User: Which surface of this protein adenylyltransferase does the nanobody cover?

Target: MTGKTTSVPTGKQTKDTAYFTKILRQHLPALSKQYGISYLGIFGSYVRGEQKEDSDLDVLVEFSETPALSKTPDLFEFIGLKQDLSDMLGIKVDLVMKNALKPGIGERIREEVVQV

Starting nanobody: EVQLVESGGGLVQPGGSLRLSCAASGFTSNSGIVAWFRQAPGKEREGVSGIDLGDGTLYYADSVKGRFTISSDNAKNTVYLQMNSLRPEDTAVYYCARLEPYSEYSEFHGRLDYWGKGTLVTVSS

The predicted pose of the binder on its target:
Amino acid sequence: MTGKTTSVPTGKQTKDTAYFTKILRQHLPALSKQYGISYLGIFGSYVRGEQKEDSDLDVLVEFSETPALSKTPDLFEFIGLKQDLSDMLGIKVDLVMKNALKPGIGERIREEVVQV
Amino acid sequence: EVQLVESGGGLVQPGGSLRLSCAASGFTSNSGIVAWFRQAPGKEREGVSGIDLGDGTLYYADSVKGRFTISSDNAKNTVYLQMNSLRPEDTAVYYCARLEPYSEYSEFHGRLDYWGKGTLVTVSS
Repeated sequence: MTGKTTSVPTGKQTKDTAYFTKILRQHLPALSKQYGISYLGIFGSYVRGEQKEDSDLDVLVEFSETPALSKTPDLFEFIGLKQDLSDMLGIKVDLVMKNALKPGIGERIREEVVQV
Repeated sequence: EVQLVESGGGLVQPGGSLRLSCAASGFTSNSGIVAWFRQAPGKEREGVSGIDLGDGTLYYADSVKGRFTISSDNAKNTVYLQMNSLRPEDTAVYYCARLEPYSEYSEFHGRLDYWGKGTLVTVSS
């Protein structure tokens, strides 16, 4: 029998990849309509189980109105989506365009990403 | 420590002009993108104009092209939005936001953004 290890949330759900994915899937139809999203995924420390209390949530996005080879997003949609996701999820979101990933690290991200 | 402060809002008649200012402090770089958004009551926030402080690229929403001009004064860490030929549909709270210039993962500006508190623009007879 162990005592409390650390501050245990009073809520029922640990904020892990499954938690964030569930919320994103619930809102995806509205987000897709508002922002023209064709792809949304989670990657990084949360997917690898390496997250800390102050970790950002890394989110990979692709916009349906952006040509597949374009690395320049619609500026206004990008900034607005980043803010809406952060507010919706209650966590700082690091939003990354799928077609703007750097070589090397981008290949690793594509292998680990969990599509919403 | 990092702050964006909008100013210059007010009441103006249709066809009039206003100049909004976005004063920045606490930033370690004079690069990145500064953008103006606006939100009218009961409507979603929408992009208005932006400037890439690094390469000078200018962005305008179609609804404001030819009427609004964005510029920067790097010595004052201030971005301006000159709004001419104002219309009632330009009535909104105007916010400035800044997108930082680097990302660990991306060749595009995708890091943290900052937002001001907004300044009200009312275009009415």

Advisor: It covers the target's helix bearing Leu75, Phe76, Phe78 and Ile79, the strand around Val96, and the loop around Ala100 and Lys102, using mainly its CDR3 loop, with help from CDR1, CDR2 and the framework. Numbering is sequential along each chain. All structures and binding effects here are computed, not measured.

User: In the first round, would Y59G, E104D, Y105D and G110A together make a stronger or weaker candidate?

Advisor: Far weaker, the prediction says, with no reliable pose. The binder's Tyr59 rests on the target's Leu75 and Phe76, and its Tyr105 on the target's Phe43, Val96, Ile105 and Ile109. Removing both rings probably strips away hydrophobic contact, though no substitution is tested alone.

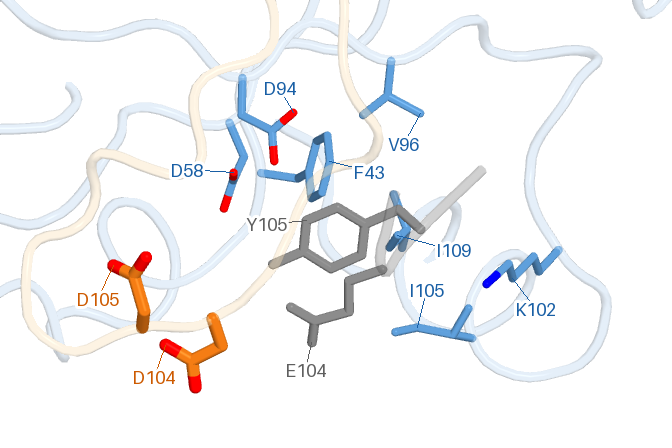
Y105D and E104D, overlaid on the earlier pose near target Phe43, Val96 and Ile105, with old side chains gray, new ones orange and target residues blue. Only one of the repeated predictions is pictured each time, with dashes for its possible hydrogen bonds; the text goes by what most predictions agree on, which may be fewer bonds.

User: F108W: good idea or bad idea?

Advisor: Neither; predicted binding holds steady. The larger CDR3 ring keeps the target's Pro73 and Phe78 and adds its Lys71, but the binder's Arg111 loses a salt bridge to the target's Asp56. Gains and losses may cancel, and Phe108 stays.

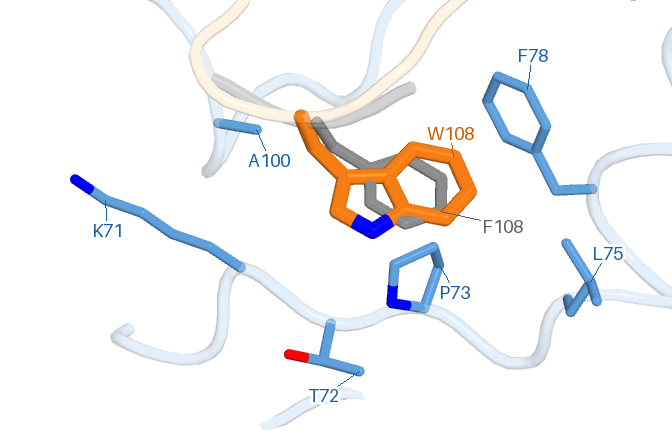
F108W beside target Lys71, Pro73 and Phe78.

User: After E100D, E107P, G110I and L112G, does the binder attach better?

Advisor: No, it is predicted to attach less well, and its placement is uncertain. The binder's Glu107 pairs with the target's Lys71 and shares backbone hydrogen bonding with its Ala100. Proline lacks both the charge and the amide hydrogen, but the other CDR3 substitutions could also matter.

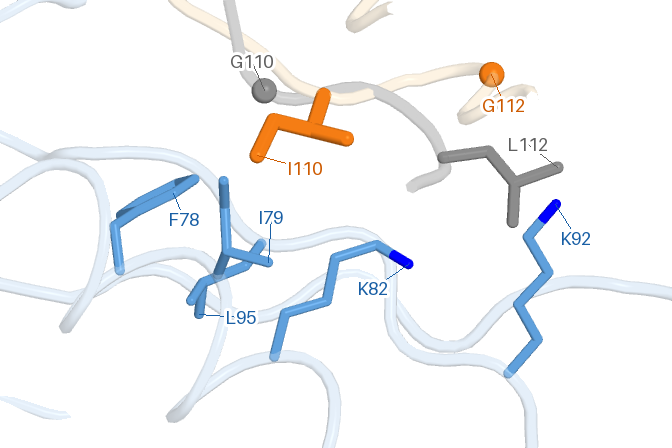
G110I and L112G near target Phe78, Lys82 and Leu95.

User: Stronger or weaker with Y59R, A97P, Y105H and L112Y?

Advisor: Much weaker in the prediction, again without a dependable pose. The same binder tyrosines give way to more polar residues, which probably suit their greasy surroundings poorly. Proline might also distort the base of CDR3.

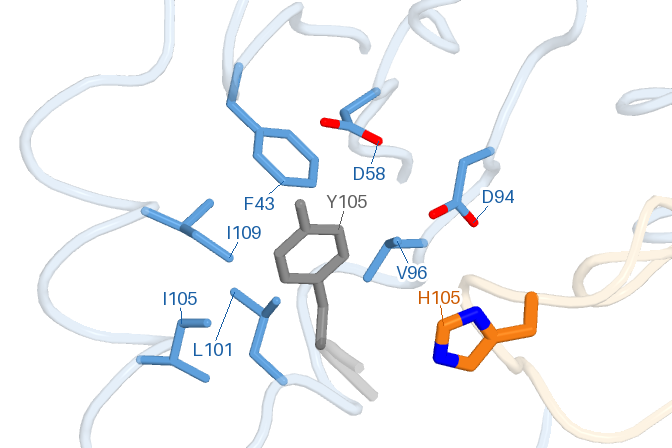
Y105H, overlaid on the earlier pose, near target Phe43, Val96 and Ile109.

User: Is S106G a good idea?

Advisor: A bad one here; predicted binding drops and no pose is convincing. The binder's Ser106 hydrogen-bonds to the backbone of the target's Ala100. Glycine has no hydroxyl and is more flexible, which may unsettle this version of CDR3.

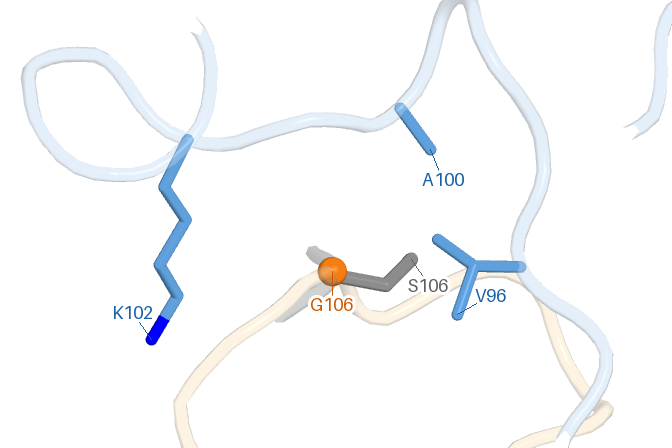
S106G near target Ala100 and Lys102.

User: Does it attach better with S106G, H109A, G110L and L112G together?

Advisor: Yes, it is predicted to, and this becomes the best design so far. Where the binder's Gly110 only grazed the target, Leu110 lies against the target's Phe78 and Lys82 and forms backbone hydrogen bonding with its Leu95. The binder's Ala109 meets the target's Val96, and its Phe108 bonds backbone to backbone with the target's Met97.

CDR3 thus seems to pair along the target's strand. That may outweigh losing the binder's Ser106 hydrogen bond, Tyr105's bond to target Asp58 and Glu107's salt bridge to target Lys71.

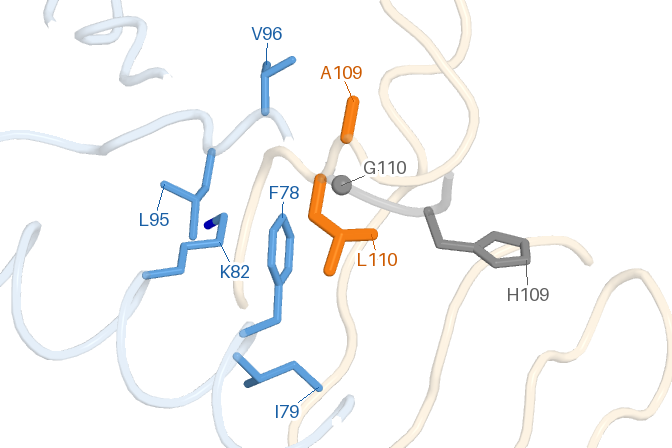
G110L and H109A against target Phe78, Lys82, Leu95 and Val96.

User: Would Y59F make that design stronger or weaker?

Advisor: Weaker, by the prediction. This CDR2 ring keeps the target's Leu75 but loses its Phe76, and the binder's Phe108 and Trp115 also shed contacts. The missing hydroxyl may help position the ring, though it has no evident hydrogen bond to the target.

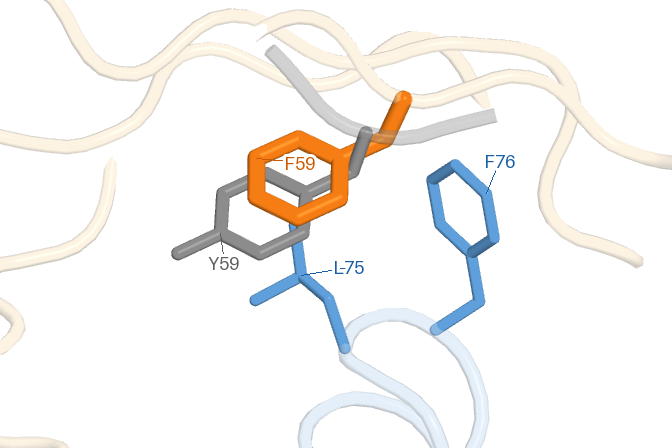
Y59F beside target Leu75 and Phe76.

User: G106W with G112R: good or bad?

Advisor: Bad; predicted affinity falls. The binder's Trp106 reaches the target's Phe43, Val96, Leu101 and Ile109, but its Tyr105 loses Phe43 and Val96, suggesting competition for one patch. The backbone bond to the target's Met97 also goes, while the binder's Arg112 only brushes the surface.

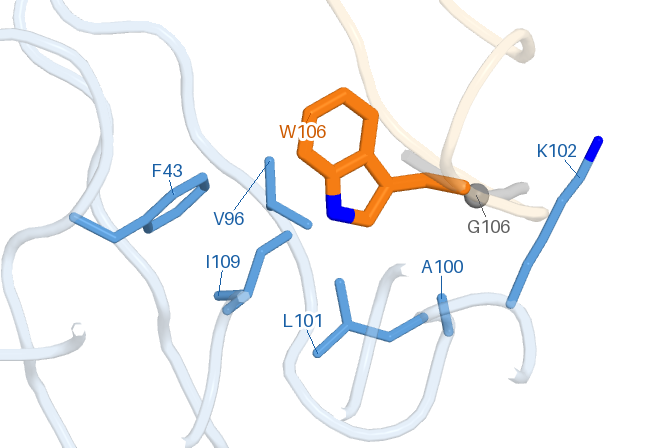
G106W near target Phe43, Val96, Leu101 and Ile109.

User: Does Y105F improve attachment?

Advisor: No, it is modelled about as before. Phenylalanine keeps the same hydrophobic partners and the backbone bond to the target's Lys102. The hydroxyl, no longer bonded to the target's Asp58, appears dispensable, although Tyr105 stays.

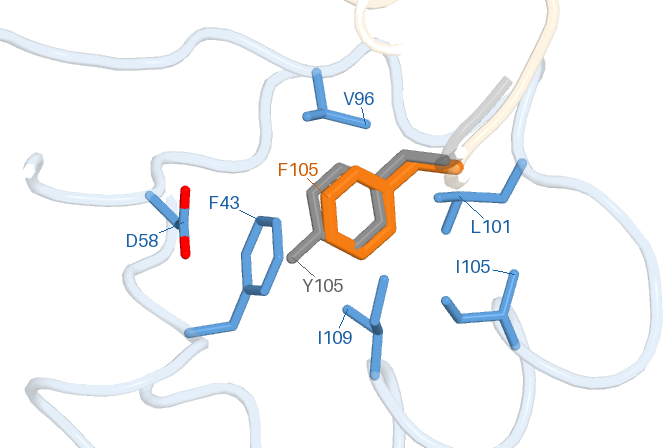
Y105F among target Phe43, Val96, Ile105 and Ile109.

User: Stronger or weaker with F108W on the present design?

Advisor: Stronger, the prediction says, making it the best design so far. Tryptophan gains the target's Leu75 and Phe78 while keeping Pro73, Met97 and the backbone bond. The same substitution is neutral in the starting design, so the reworked CDR3 probably positions the broad ring better.

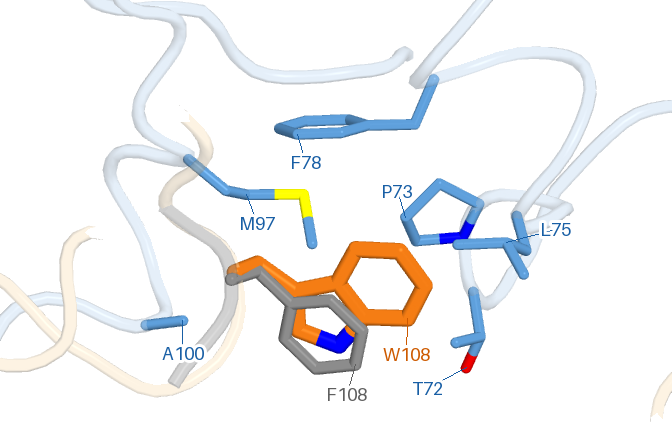
F108W among target Pro73, Leu75, Phe78 and Met97.

User: Good idea or bad: S103T?

Advisor: Neither; expected binding is about level. This CDR3 position hydrogen-bonds to the target's Lys102 through its backbone, which threonine does equally well. Ser103 remains.

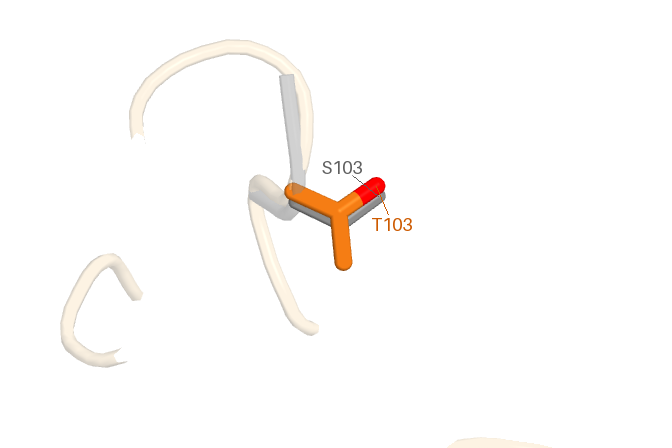
S103T, with no target residue close enough to draw.

User: Do G50F, Y59V, E104D and L110Y together help it attach?

Advisor: No, predicted attachment worsens. In CDR2, Phe50 gains the target's Leu75 and Phe76, while Val59 gives up Leu75. In CDR3, Tyr110 keeps the target's Phe78 and Leu95 but loses its Lys82. Those losses may outweigh the gains, though no single cause is isolated.

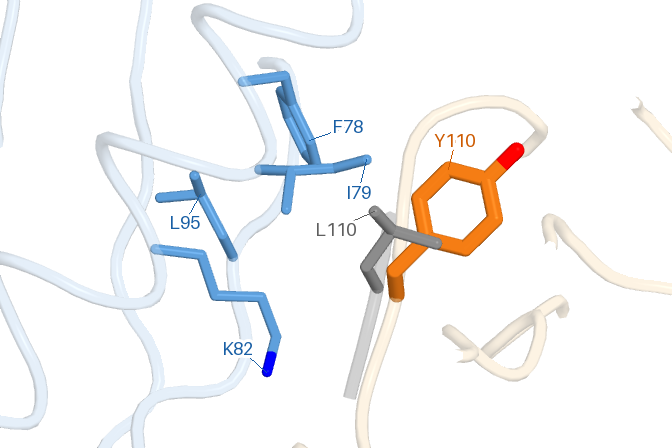
L110Y near target Phe78, Lys82 and Leu95.

User: Stronger or weaker with L110G alone?

Advisor: Weaker, as modelled. Glycine hardly reaches the target's Phe78 and Lys82, and the backbone bond to its Leu95 disappears. New contacts elsewhere do not compensate. Leucine probably both fills the space between the target's helix and strand and steadies the backbone pairing.

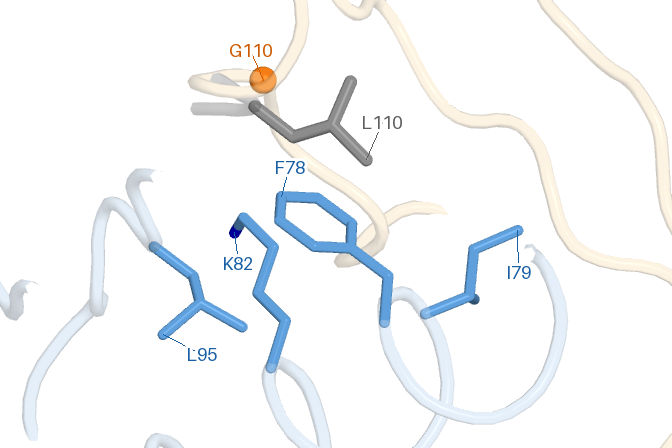
L110G near target Phe78, Lys82 and Leu95.

User: Y105F plus A109I: good or bad?

Advisor: Very bad; predicted binding falls sharply, leaving no trustworthy pose. Since Y105F alone is neutral on an earlier design, suspicion falls on A109I. The binder's Ala109 sits against the target's Val96, where a branched side chain might obstruct strand pairing.

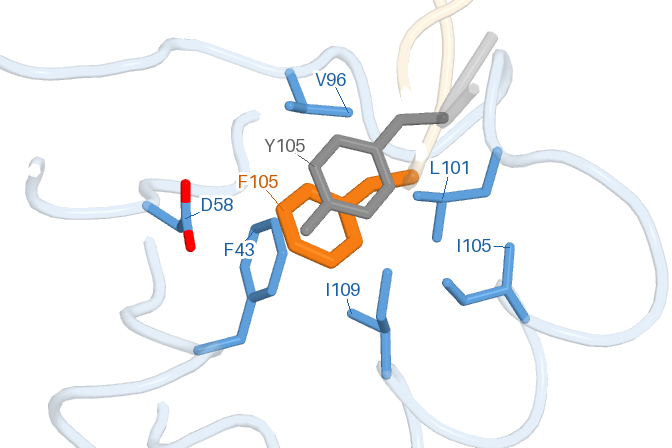
Y105F near target Phe43, Val96, Ile105 and Ile109.

User: Does it attach better after G32Y and V34I?

Advisor: Yes, in the prediction, and both join the best design so far. Neither CDR1 position touches the target consistently, before or after, so contacts do not explain the gain. They might support the binder's own loop structure.

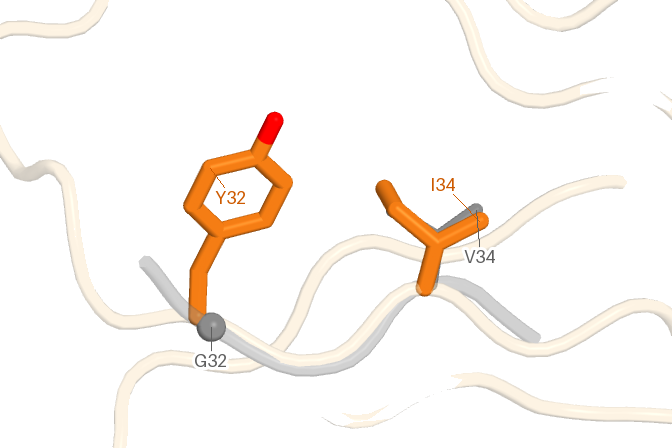
G32Y and V34I, with no target residue close enough to draw.

User: Would D113Q be stronger or weaker?

Advisor: Stronger, by the prediction, so it is now the best design so far. The binder's Asp113 has a salt bridge to the target's Lys82. Glutamine instead lies against and hydrogen-bonds to the target's Lys82 and Gln83, and bonds to the backbone of its Ile79. The binder's Gly112 also gains a backbone bond to that lysine. A longer side chain that both donates and accepts hydrogen bonds seems to suit this helix better than the charge does.

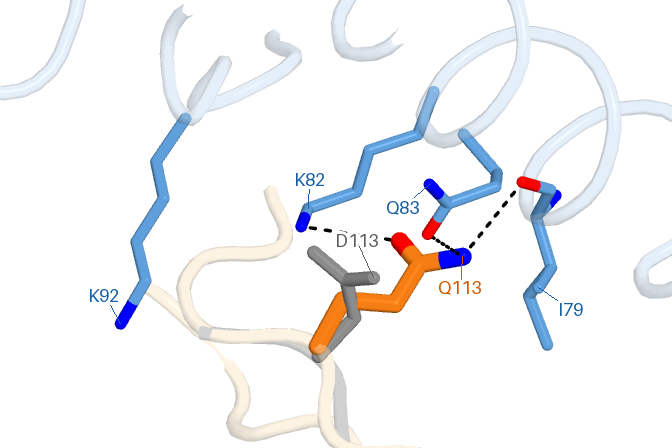
D113Q beside target Ile79, Lys82 and Gln83.

User: Is L99F a good idea?

Advisor: A bad one; predicted affinity drops. Both side chains at this CDR3 position touch the target's Ile79 and Lys82. With phenylalanine, however, the binder's Gln113 loses its bond to target Ile79 and its packing on Lys82, and the binder's Arg45 loses a salt bridge to target Asp84. The ring may push its neighbours aside, so Leu99 stays.

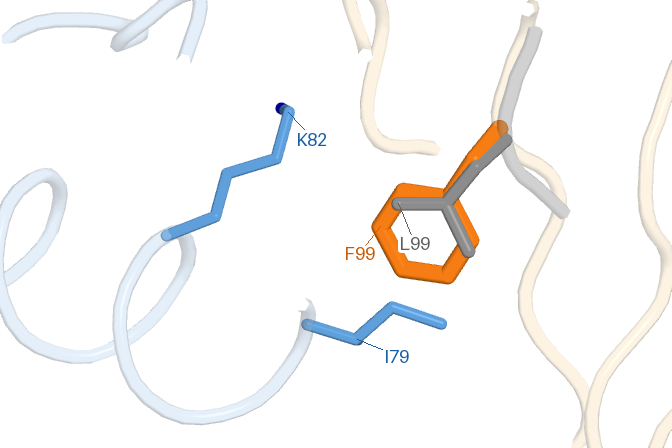
L99F beside target Ile79 and Lys82.

User: Which design is best overall?

Advisor: The one carrying G32Y, V34I, S106G, F108W, H109A, G110L, L112G and D113Q. It is predicted to bind far better than the starting design, with a confidently modelled interface.

Final nanobody: EVQLVESGGGLVQPGGSLRLSCAASGFTSNSYIIAWFRQAPGKEREGVSGIDLGDGTLYYADSVKGRFTISSDNAKNTVYLQMNSLRPEDTAVYYCARLEPYSEYGEWALRGQYWGKGTLVTVSS

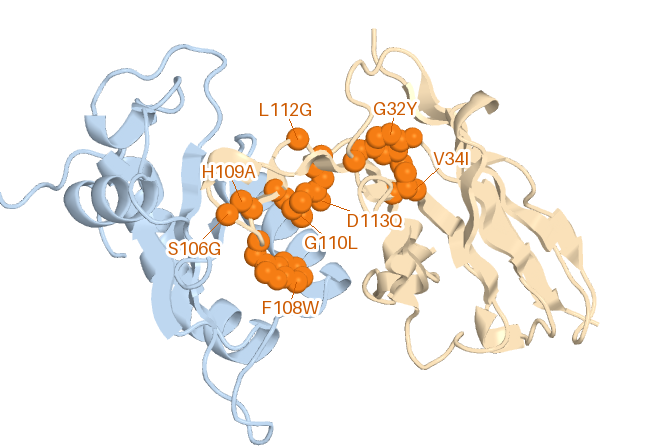
The final complex, with the target pale blue, the binder pale orange and side chains that differ from the start as orange spheres.

User: What does this target want from a binder?

Advisor: The predictions favor a CDR3 that pairs its backbone with the target's Leu95 and Met97 and fills the hydrophobic patches alongside. On the binder, that means tyrosine or phenylalanine at 105 for the target's Phe43, Val96, Ile105 and Ile109, tryptophan at 108 for its Pro73, Leu75 and Phe78, alanine at 109 against its Val96, and leucine at 110 between its Phe78 and Lys82.

Along the target's helix, they favor the binder's Tyr59 over Leu75 and Phe76, Leu99 against Ile79, and the hydrogen-bonding Gln113 beside Lys82 and Gln83. The binder's framework residues Phe37, Arg45 and Trp115 complete that face.

They disfavor phenylalanine at binder positions 59 and 99 and glycine at 110. Less certainly, because these substitutions come in groups, they argue against polar replacements for the ring at 105, tryptophan at 106 and isoleucine at 109.